# Side-chain substitutions in a minibinder against late competence development protein

The starting design was a helical minibinder of 94 residues, modelled against a largely helical surface of its target, late competence development protein. All structures and outcomes described here were computed, and none was confirmed by experiment.

Target sequence: MIKNYMEVIVDDLFPTIIDEYMDICKCDKCIDDIKAIALNNLEPIYVVSEKGNMYAKSNELNVQFRTDVIKELTEAIEIVSQNPRH

Starting design: WQLLRAFKRVERLAKQKLSKKEKRRLVKEIRKDHKIVKKNYIRDGKQAVNKASRKHPGKLILIRLLKRDYKKLVKEFKILVKEFRKEAIKLILA

The predicted pose of the binder on its target:
């Protein structure tokens, strides 16, 4: 199965990051807008899903990819929270 | 990726018929290689986080999140290295 690895990282990090922001709209539409903006600013990395938890876990621990995702998510949150589309 | 590359090398070597002496030497090499891989991950990850933090001075939420995630990743990576090392040694001694 082919996966965009950046979507995996975004979904993993999102709950932790969004909890740092109080008093912003967290409805499904705002969440989708945040994720879309962040993903559109990240280069996709398509990987073939490999068997074994060790291989999957090694991709999840790339510090530079996670740093890039955290940056883009915080920027997207700040954009959407100021101008919600709902 | 250094950890995965090291493990694939062990898989190839495990298919060969190895003497007891060769197995002992390879186990020692595996332990050394995994220690180096762990050290490199910690160093390179810290450099990446520090670089991103310097690019965005004053973004305190971003900097806090980057440092917290890095600490979590180091902890998880140490566990993963131990798992890979254990499986690599198991393959060689099987």
């Amino acid at each position: 199965m082919i996966k965009n690895y950046m979507e995996v990282i975004v979904d993993d990090l999102f709950p932790t990051i969004i909890d740092e922001y109080m008093d912003i709209c967290k409805c499904d539409k705002c969440i989708d807008d945040i994720k879309a903006i962040a993903l559109n600013n990240l280069e996709p990395i398509y990987v073939v899903s490999e068997k074994g938890n060790m291989y999957a876990k090694s991709n999840e621990l790339n510090v530079q990819f996670r740093t890039d995702v955290i940056k883009e998510l915080t920027e997207a949150i700040e954009i959407v929270s100021q101008n919600p589309r709902h | 990726w250094q950890l995965l590359r090291a493990f694939k090398r062990v898989e190839r070597l495990a298919k060969q018929k190895l003497s007891k002496k060769e197995k002992r030497r390879l186990v020692k090499e595996i332990r050394k290689d995994h220690k180096i891989v762990k050290k490199n991950y910690i160093r390179d990850g810290k450099q990446a986080v520090n670089k991103a933090s310097r690019k965005h001075p004053g973004k305190l939420i971003l900097i806090r999140l980057l440092k917290r995630d890095y600490k979590k990743l180091v902890k998880e990576f140490k566990i993963l290295v131990k798992e890979f090392r254990k499986e690599a040694i198991k393959l060689i001694l099987a």

The binder's third helix supplied most of the interface. Its Leu62, Leu65 and Leu66 gathered around target Ile70, while its Leu73, Phe77, Leu80 and Phe84 covered a patch that included target Val63, Leu61 and Met54. On the same helix, Arg64 and Arg68 formed salt bridges with target Glu20, and Asp69 formed one with target Arg66. Tyr41 reached target Leu61 and Val63 from the second helix, and the binder's N-terminal end rested against target Tyr55 and Ser58.

1. With Arg64→Gly, predicted binding held steady. Removing this third-helix side chain abolished a salt bridge to target Glu20, and the bridge from binder Lys59 to target Glu75 also disappeared. Binder Arg68 still paired with Glu20, which may have made Arg64 dispensable. The starting design remained the current lead.

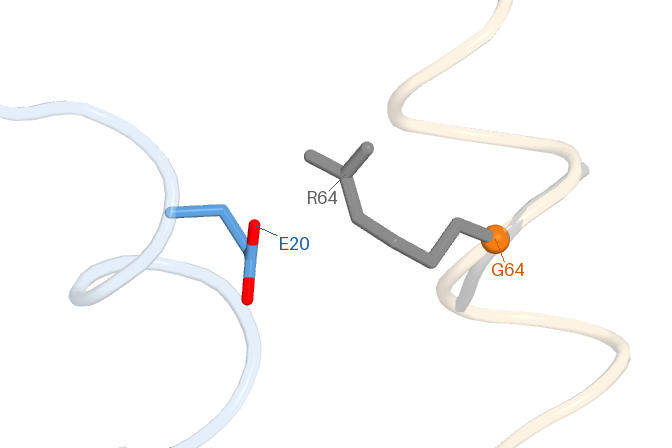
Arg64→Gly beside target Glu20, with the old side chain in gray, the new one in orange and the target residue in blue. Dashes in these pictures mark polar contacts in a single prediction; the description keeps to bonds found in a majority of the models.

2. The Ala48→Asp candidate brought neither gain nor loss in predicted binding and was set aside. Alanine, on the second helix, only grazed target Val63 and Gln64, and the short, charged aspartate engaged them no further.

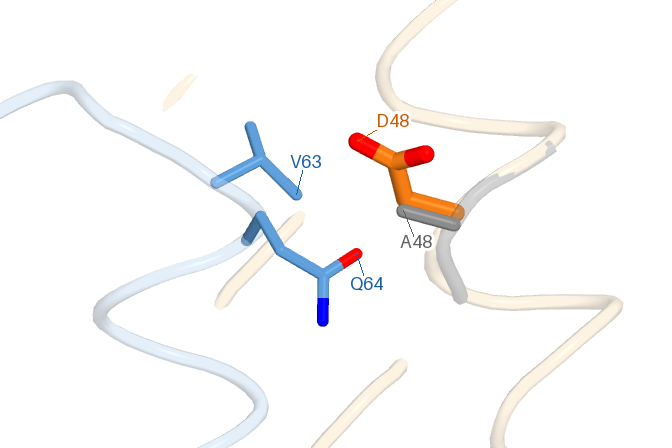
Ala48→Asp near target Val63 and Gln64.

3. In terms of predicted binding, Leu4→Thr together with Lys8→Glu made the binder superior to the current lead. Both lay on the first helix near target Tyr55. Threonine packed against that residue as leucine had, and glutamate, like lysine, hardly reached it. Elsewhere, binder Glu83 gained a contact with target Met54. A small adjustment in fit may have helped, but neither substitution could be credited alone. Both were carried forward.

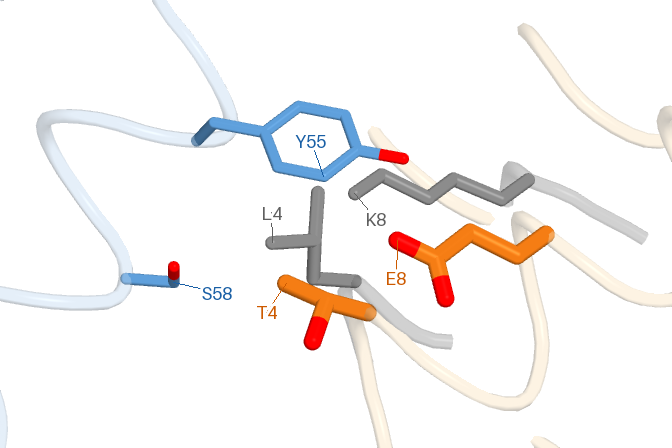
Leu4→Thr and Lys8→Glu, with target Tyr55 and Ser58.

4. What Glu11→Asp and Leu80→Arg did, in essence, was leave modelled binding as it was. Binder position 11 lost a marginal contact with target Tyr55. Leu80 had lain against target Met54, Lys57, Ser58 and Leu61, whereas arginine kept only Leu61 and added a salt bridge to target Glu60. Binder Glu83, Phe84 and Glu87 also parted from Met54. New contacts, including the bridge and a hydrogen bond from binder Arg68 to the backbone of target Thr16, may have offset the lost packing. Neither substitution was kept.

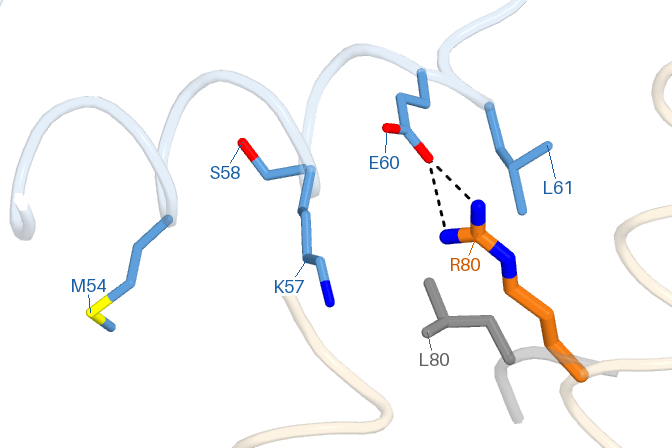
Leu80→Arg among target Met54, Lys57, Ser58, Glu60 and Leu61.

5. With Leu26→Ile, computed binding was essentially unchanged, and the current lead stood. This conservative exchange lay on the second helix, where neither side chain made a lasting contact with the target.

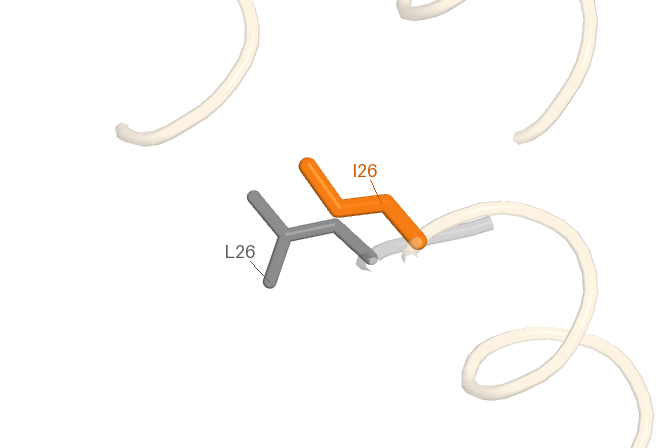
Leu26→Ile, with no target residue close enough to be drawn.

6. The Ile61→Lys candidate was predicted to bind about as well as the current lead and was not retained. Isoleucine, early in the third helix, had rested on target Glu20 and Tyr21. Lysine preserved the Tyr21 contact, plausibly through its aliphatic stem, and hydrogen-bonded to the Glu20 backbone. Binder Arg68 gained a hydrogen bond to the backbone of target Thr16, but binder Trp1 and Leu65 lost their packing on target Ser58 and Ile70, respectively, suggesting an even trade.

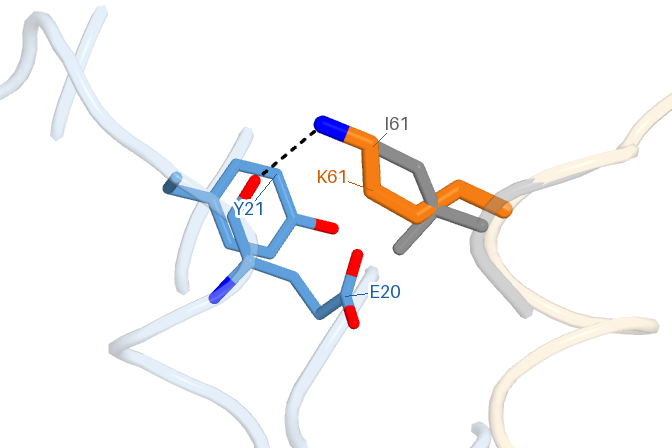
Ile61→Lys beside target Glu20 and Tyr21.

7. In terms of expected binding, Asp69→Ile made the binder far inferior to the current lead, and it was rejected. Aspartate, midway along the third helix, had paired with target Arg66 while touching target Ile70. Isoleucine kept the Ile70 contact and reached target Leu13 and Thr16, but could form no salt bridge. Binder Lys72 also ceased to lie near the like charge of Arg66. Neither this relief nor the added packing compensated, which suggested that the charge pair was important.

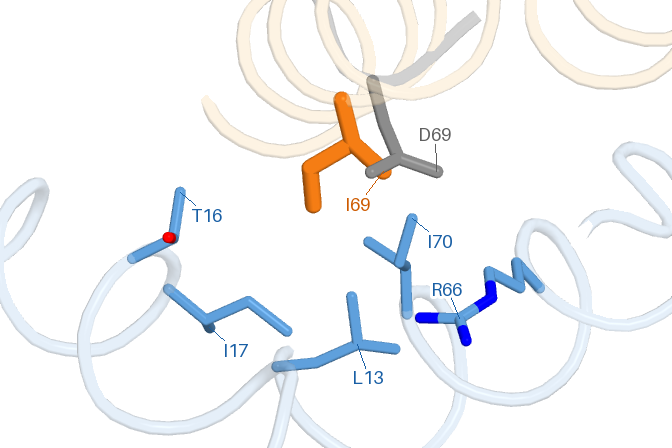
Asp69→Ile among target Leu13, Thr16, Ile17, Arg66 and Ile70.

8. The joint effect of Leu73→Tyr and Glu83→Asp, both on the third helix, was to reduce predicted binding. Tyrosine retained leucine's contacts with target Val63 and Arg66 but lost target Leu61. The shorter aspartate still touched target Met54 but lacked the salt bridge that glutamate had made with target Lys57. Binder Tyr70 also came away from Val63. Either a poorly fitting ring or the shortened acid could have been responsible, and both were discarded.

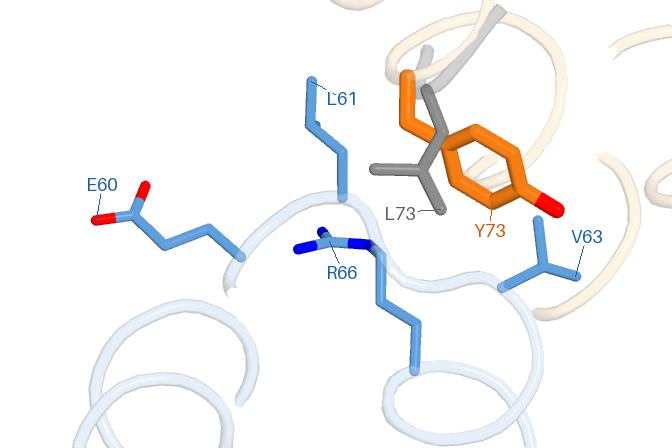
Leu73→Tyr, with target Glu60, Leu61, Val63 and Arg66.

9. With Ala48→Ile, predicted binding improved. Where alanine had scarcely reached target Val63, Gln64 and Thr67, isoleucine packed against them. Binder Arg68 gained a hydrogen bond to the backbone of target Thr16, while binder Tyr70 lost its contact with Val63. Since aspartate had made no difference at this position, the gain probably came from nonpolar bulk filling a gap between the helices. This candidate became the current lead.

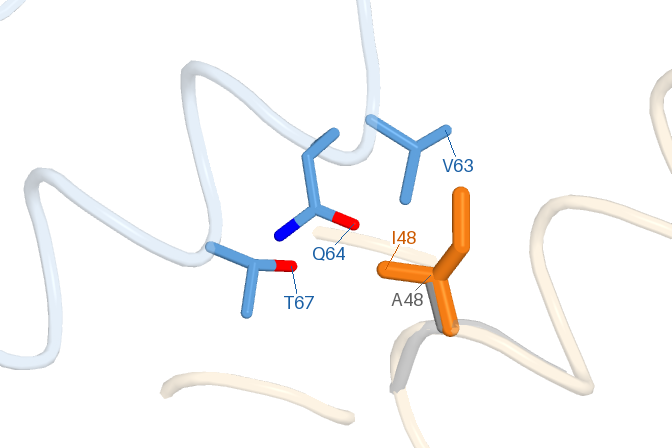
Ala48→Ile facing target Val63, Gln64 and Thr67.

10. The Tyr41→Asp candidate was predicted to bind worse and was dropped. Tyrosine had packed against target Leu61 and Val63 and hydrogen-bonded to the Leu61 backbone. Aspartate made no persistent contact, presumably being too short and too polar for this patch. Binder Ile48 also lost target Thr67, and binder Phe77 lost Leu61. New contacts from binder Trp1 and Tyr70 did not make up the difference.

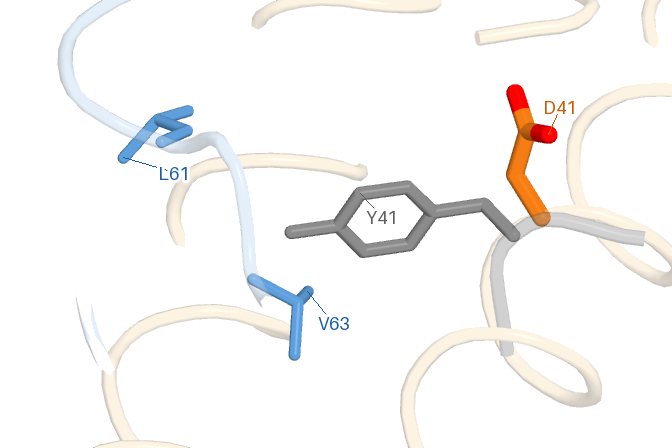
Tyr41→Asp near target Leu61 and Val63.

11. In terms of modelled binding, Ile61→Lys, now made in the design carrying Ile48, left the binder on par with the current lead. Lysine again preserved packing on target Tyr21 and bonded to the backbone of target Glu20, while binder Leu65 again lost target Ile70. The substitution was not adopted.

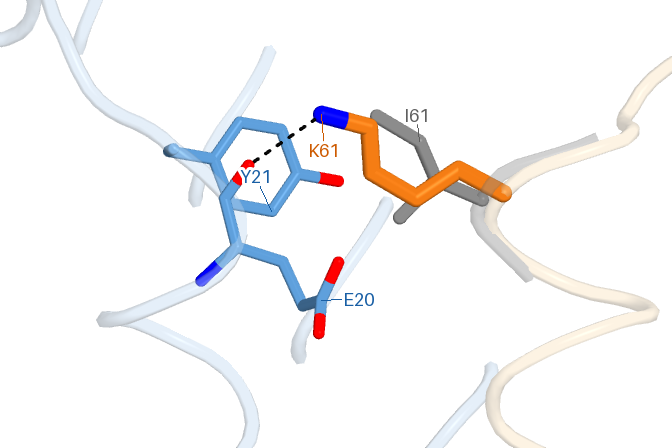
Ile61→Lys in the design carrying Ile48, with target Glu20 and Tyr21.

12. What Trp1→Asn did was strengthen predicted binding. In the current lead, the bulky N-terminal tryptophan only brushed target Ser58, whereas asparagine formed a hydrogen bond with it. A compact polar amide appeared to be the better partner for this serine, and the substitution was carried forward.

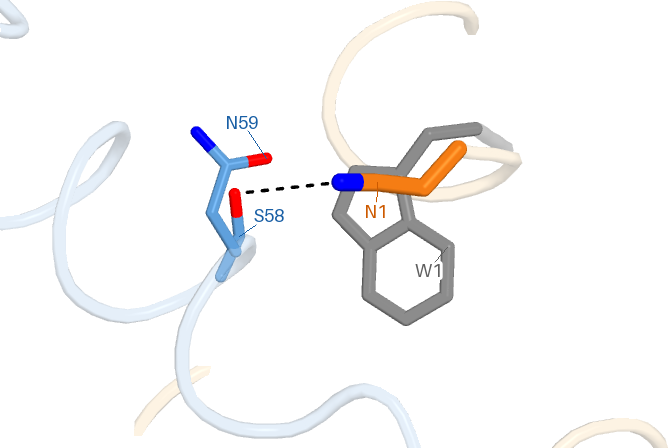
Trp1→Asn beside target Ser58 and Asn59.

13. With Gly45→Leu and Lys59→Ile, computed binding weakened sharply. Leucine on the second helix, like glycine, hardly met target Val63, and isoleucine in the following loop lost lysine's faint contact with target Glu75. Elsewhere, binder Tyr41 lost Val63, binder Ile48 lost target Gln64 and Thr67, and binder Glu76 approached the like charge of target Glu60, although new contacts formed with target Thr16. Added bulk at position 45 may have unseated the second helix, but the two substitutions were not tested separately. Both were rejected.

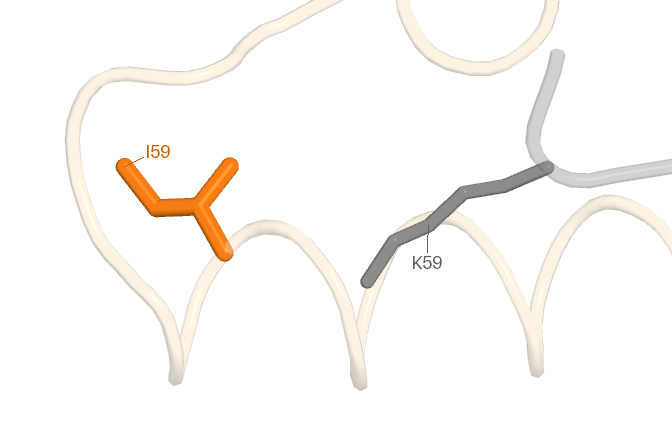
Lys59→Ile, with the old binder laid onto the new pose and no target residue close enough to be drawn.

14. The Thr4→Val candidate showed no predicted gain or loss, so threonine stayed. These similarly shaped side chains both packed against target Tyr55, suggesting that the threonine hydroxyl contributed little.

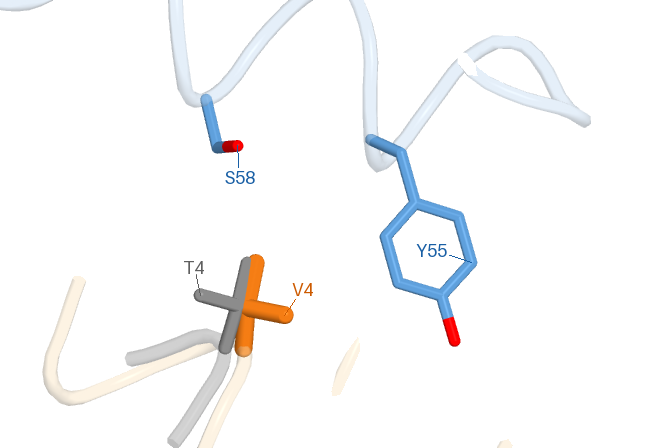
Thr4→Val near target Tyr55 and Ser58.

15. In terms of predicted binding, Glu87→Lys put the binder level with the current lead, and it was not kept. Both residues touched target Met54 from the far end of the third helix, a contact that apparently did not depend on the sign of the charge.

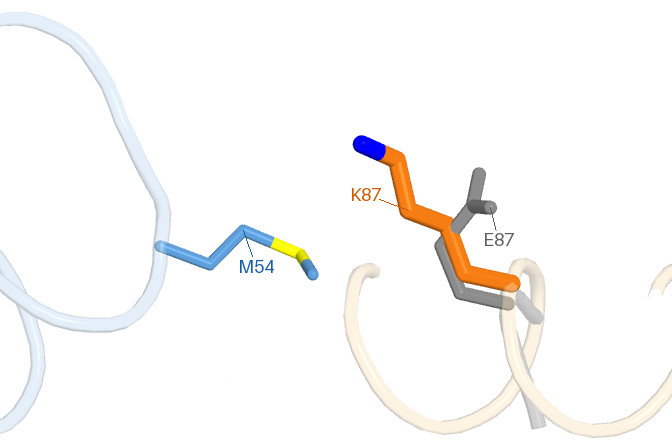
Glu87→Lys beside target Met54.

16. The effect of Lys59→Asn was to leave expected binding as it was. This loop position exchanged a glancing contact with target Glu75 for an equally slight one with target Glu78, and the current lead was retained.

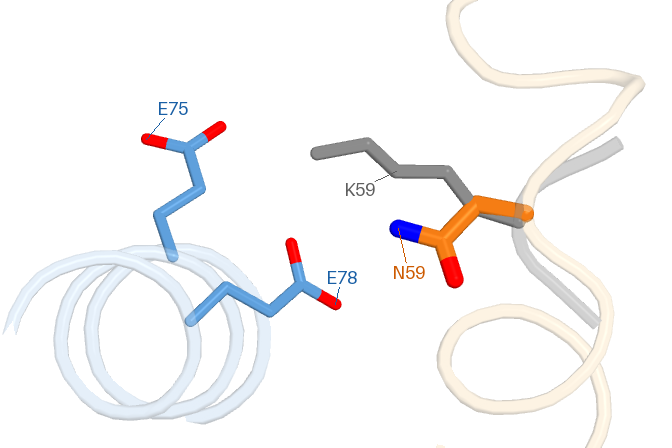
Lys59→Asn, with target Glu75 and Glu78.

The best design overall was candidate 12, which combined Trp1→Asn, Leu4→Thr, Lys8→Glu and Ala48→Ile. It was predicted to bind far better than the starting design, and its interface was modelled with confidence.

Final design: NQLTRAFERVERLAKQKLSKKEKRRLVKEIRKDHKIVKKNYIRDGKQIVNKASRKHPGKLILIRLLKRDYKKLVKEFKILVKEFRKEAIKLILA

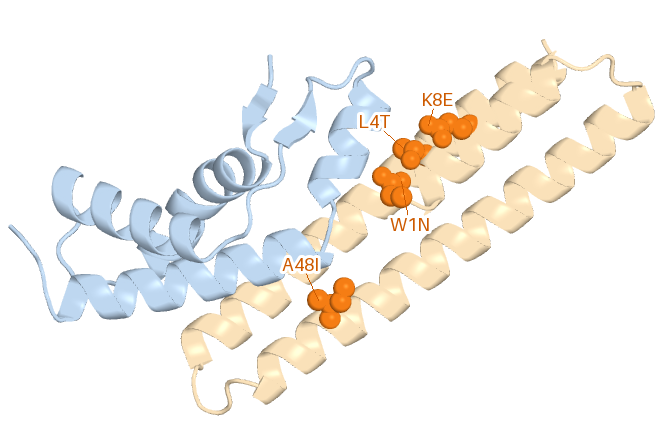
The final complex, with the target in pale blue, the binder in pale orange and the side chains that differ from the starting design as orange spheres.

Taken together, the predictions favored a binder with a nonpolar helical face, in which Leu62, Leu65 and Leu66 surrounded target Ile70, and Leu73, Phe77, Leu80 and Phe84 covered the target patch of Val63, Leu61 and Met54. Within that face they favored an acidic residue at binder position 69, opposite target Arg66. On the binder's second helix, they preferred tyrosine at 41, which offered both packing and a backbone hydrogen bond, and a branched nonpolar side chain at 48. Near the N terminus they favored a small hydrogen-bonding residue at position 1 for target Ser58, and threonine or valine at 4 against target Tyr55, in combination with binder Glu8. Binder positions 26, 59, 61, 64 and 87 tolerated the single substitutions tried. The changes to avoid, on these predictions, were replacing the acid at 69 with a nonpolar residue, replacing the ring at 41 with a short acid, and the pairs Leu73→Tyr with Glu83→Asp and Gly45→Leu with Lys59→Ile.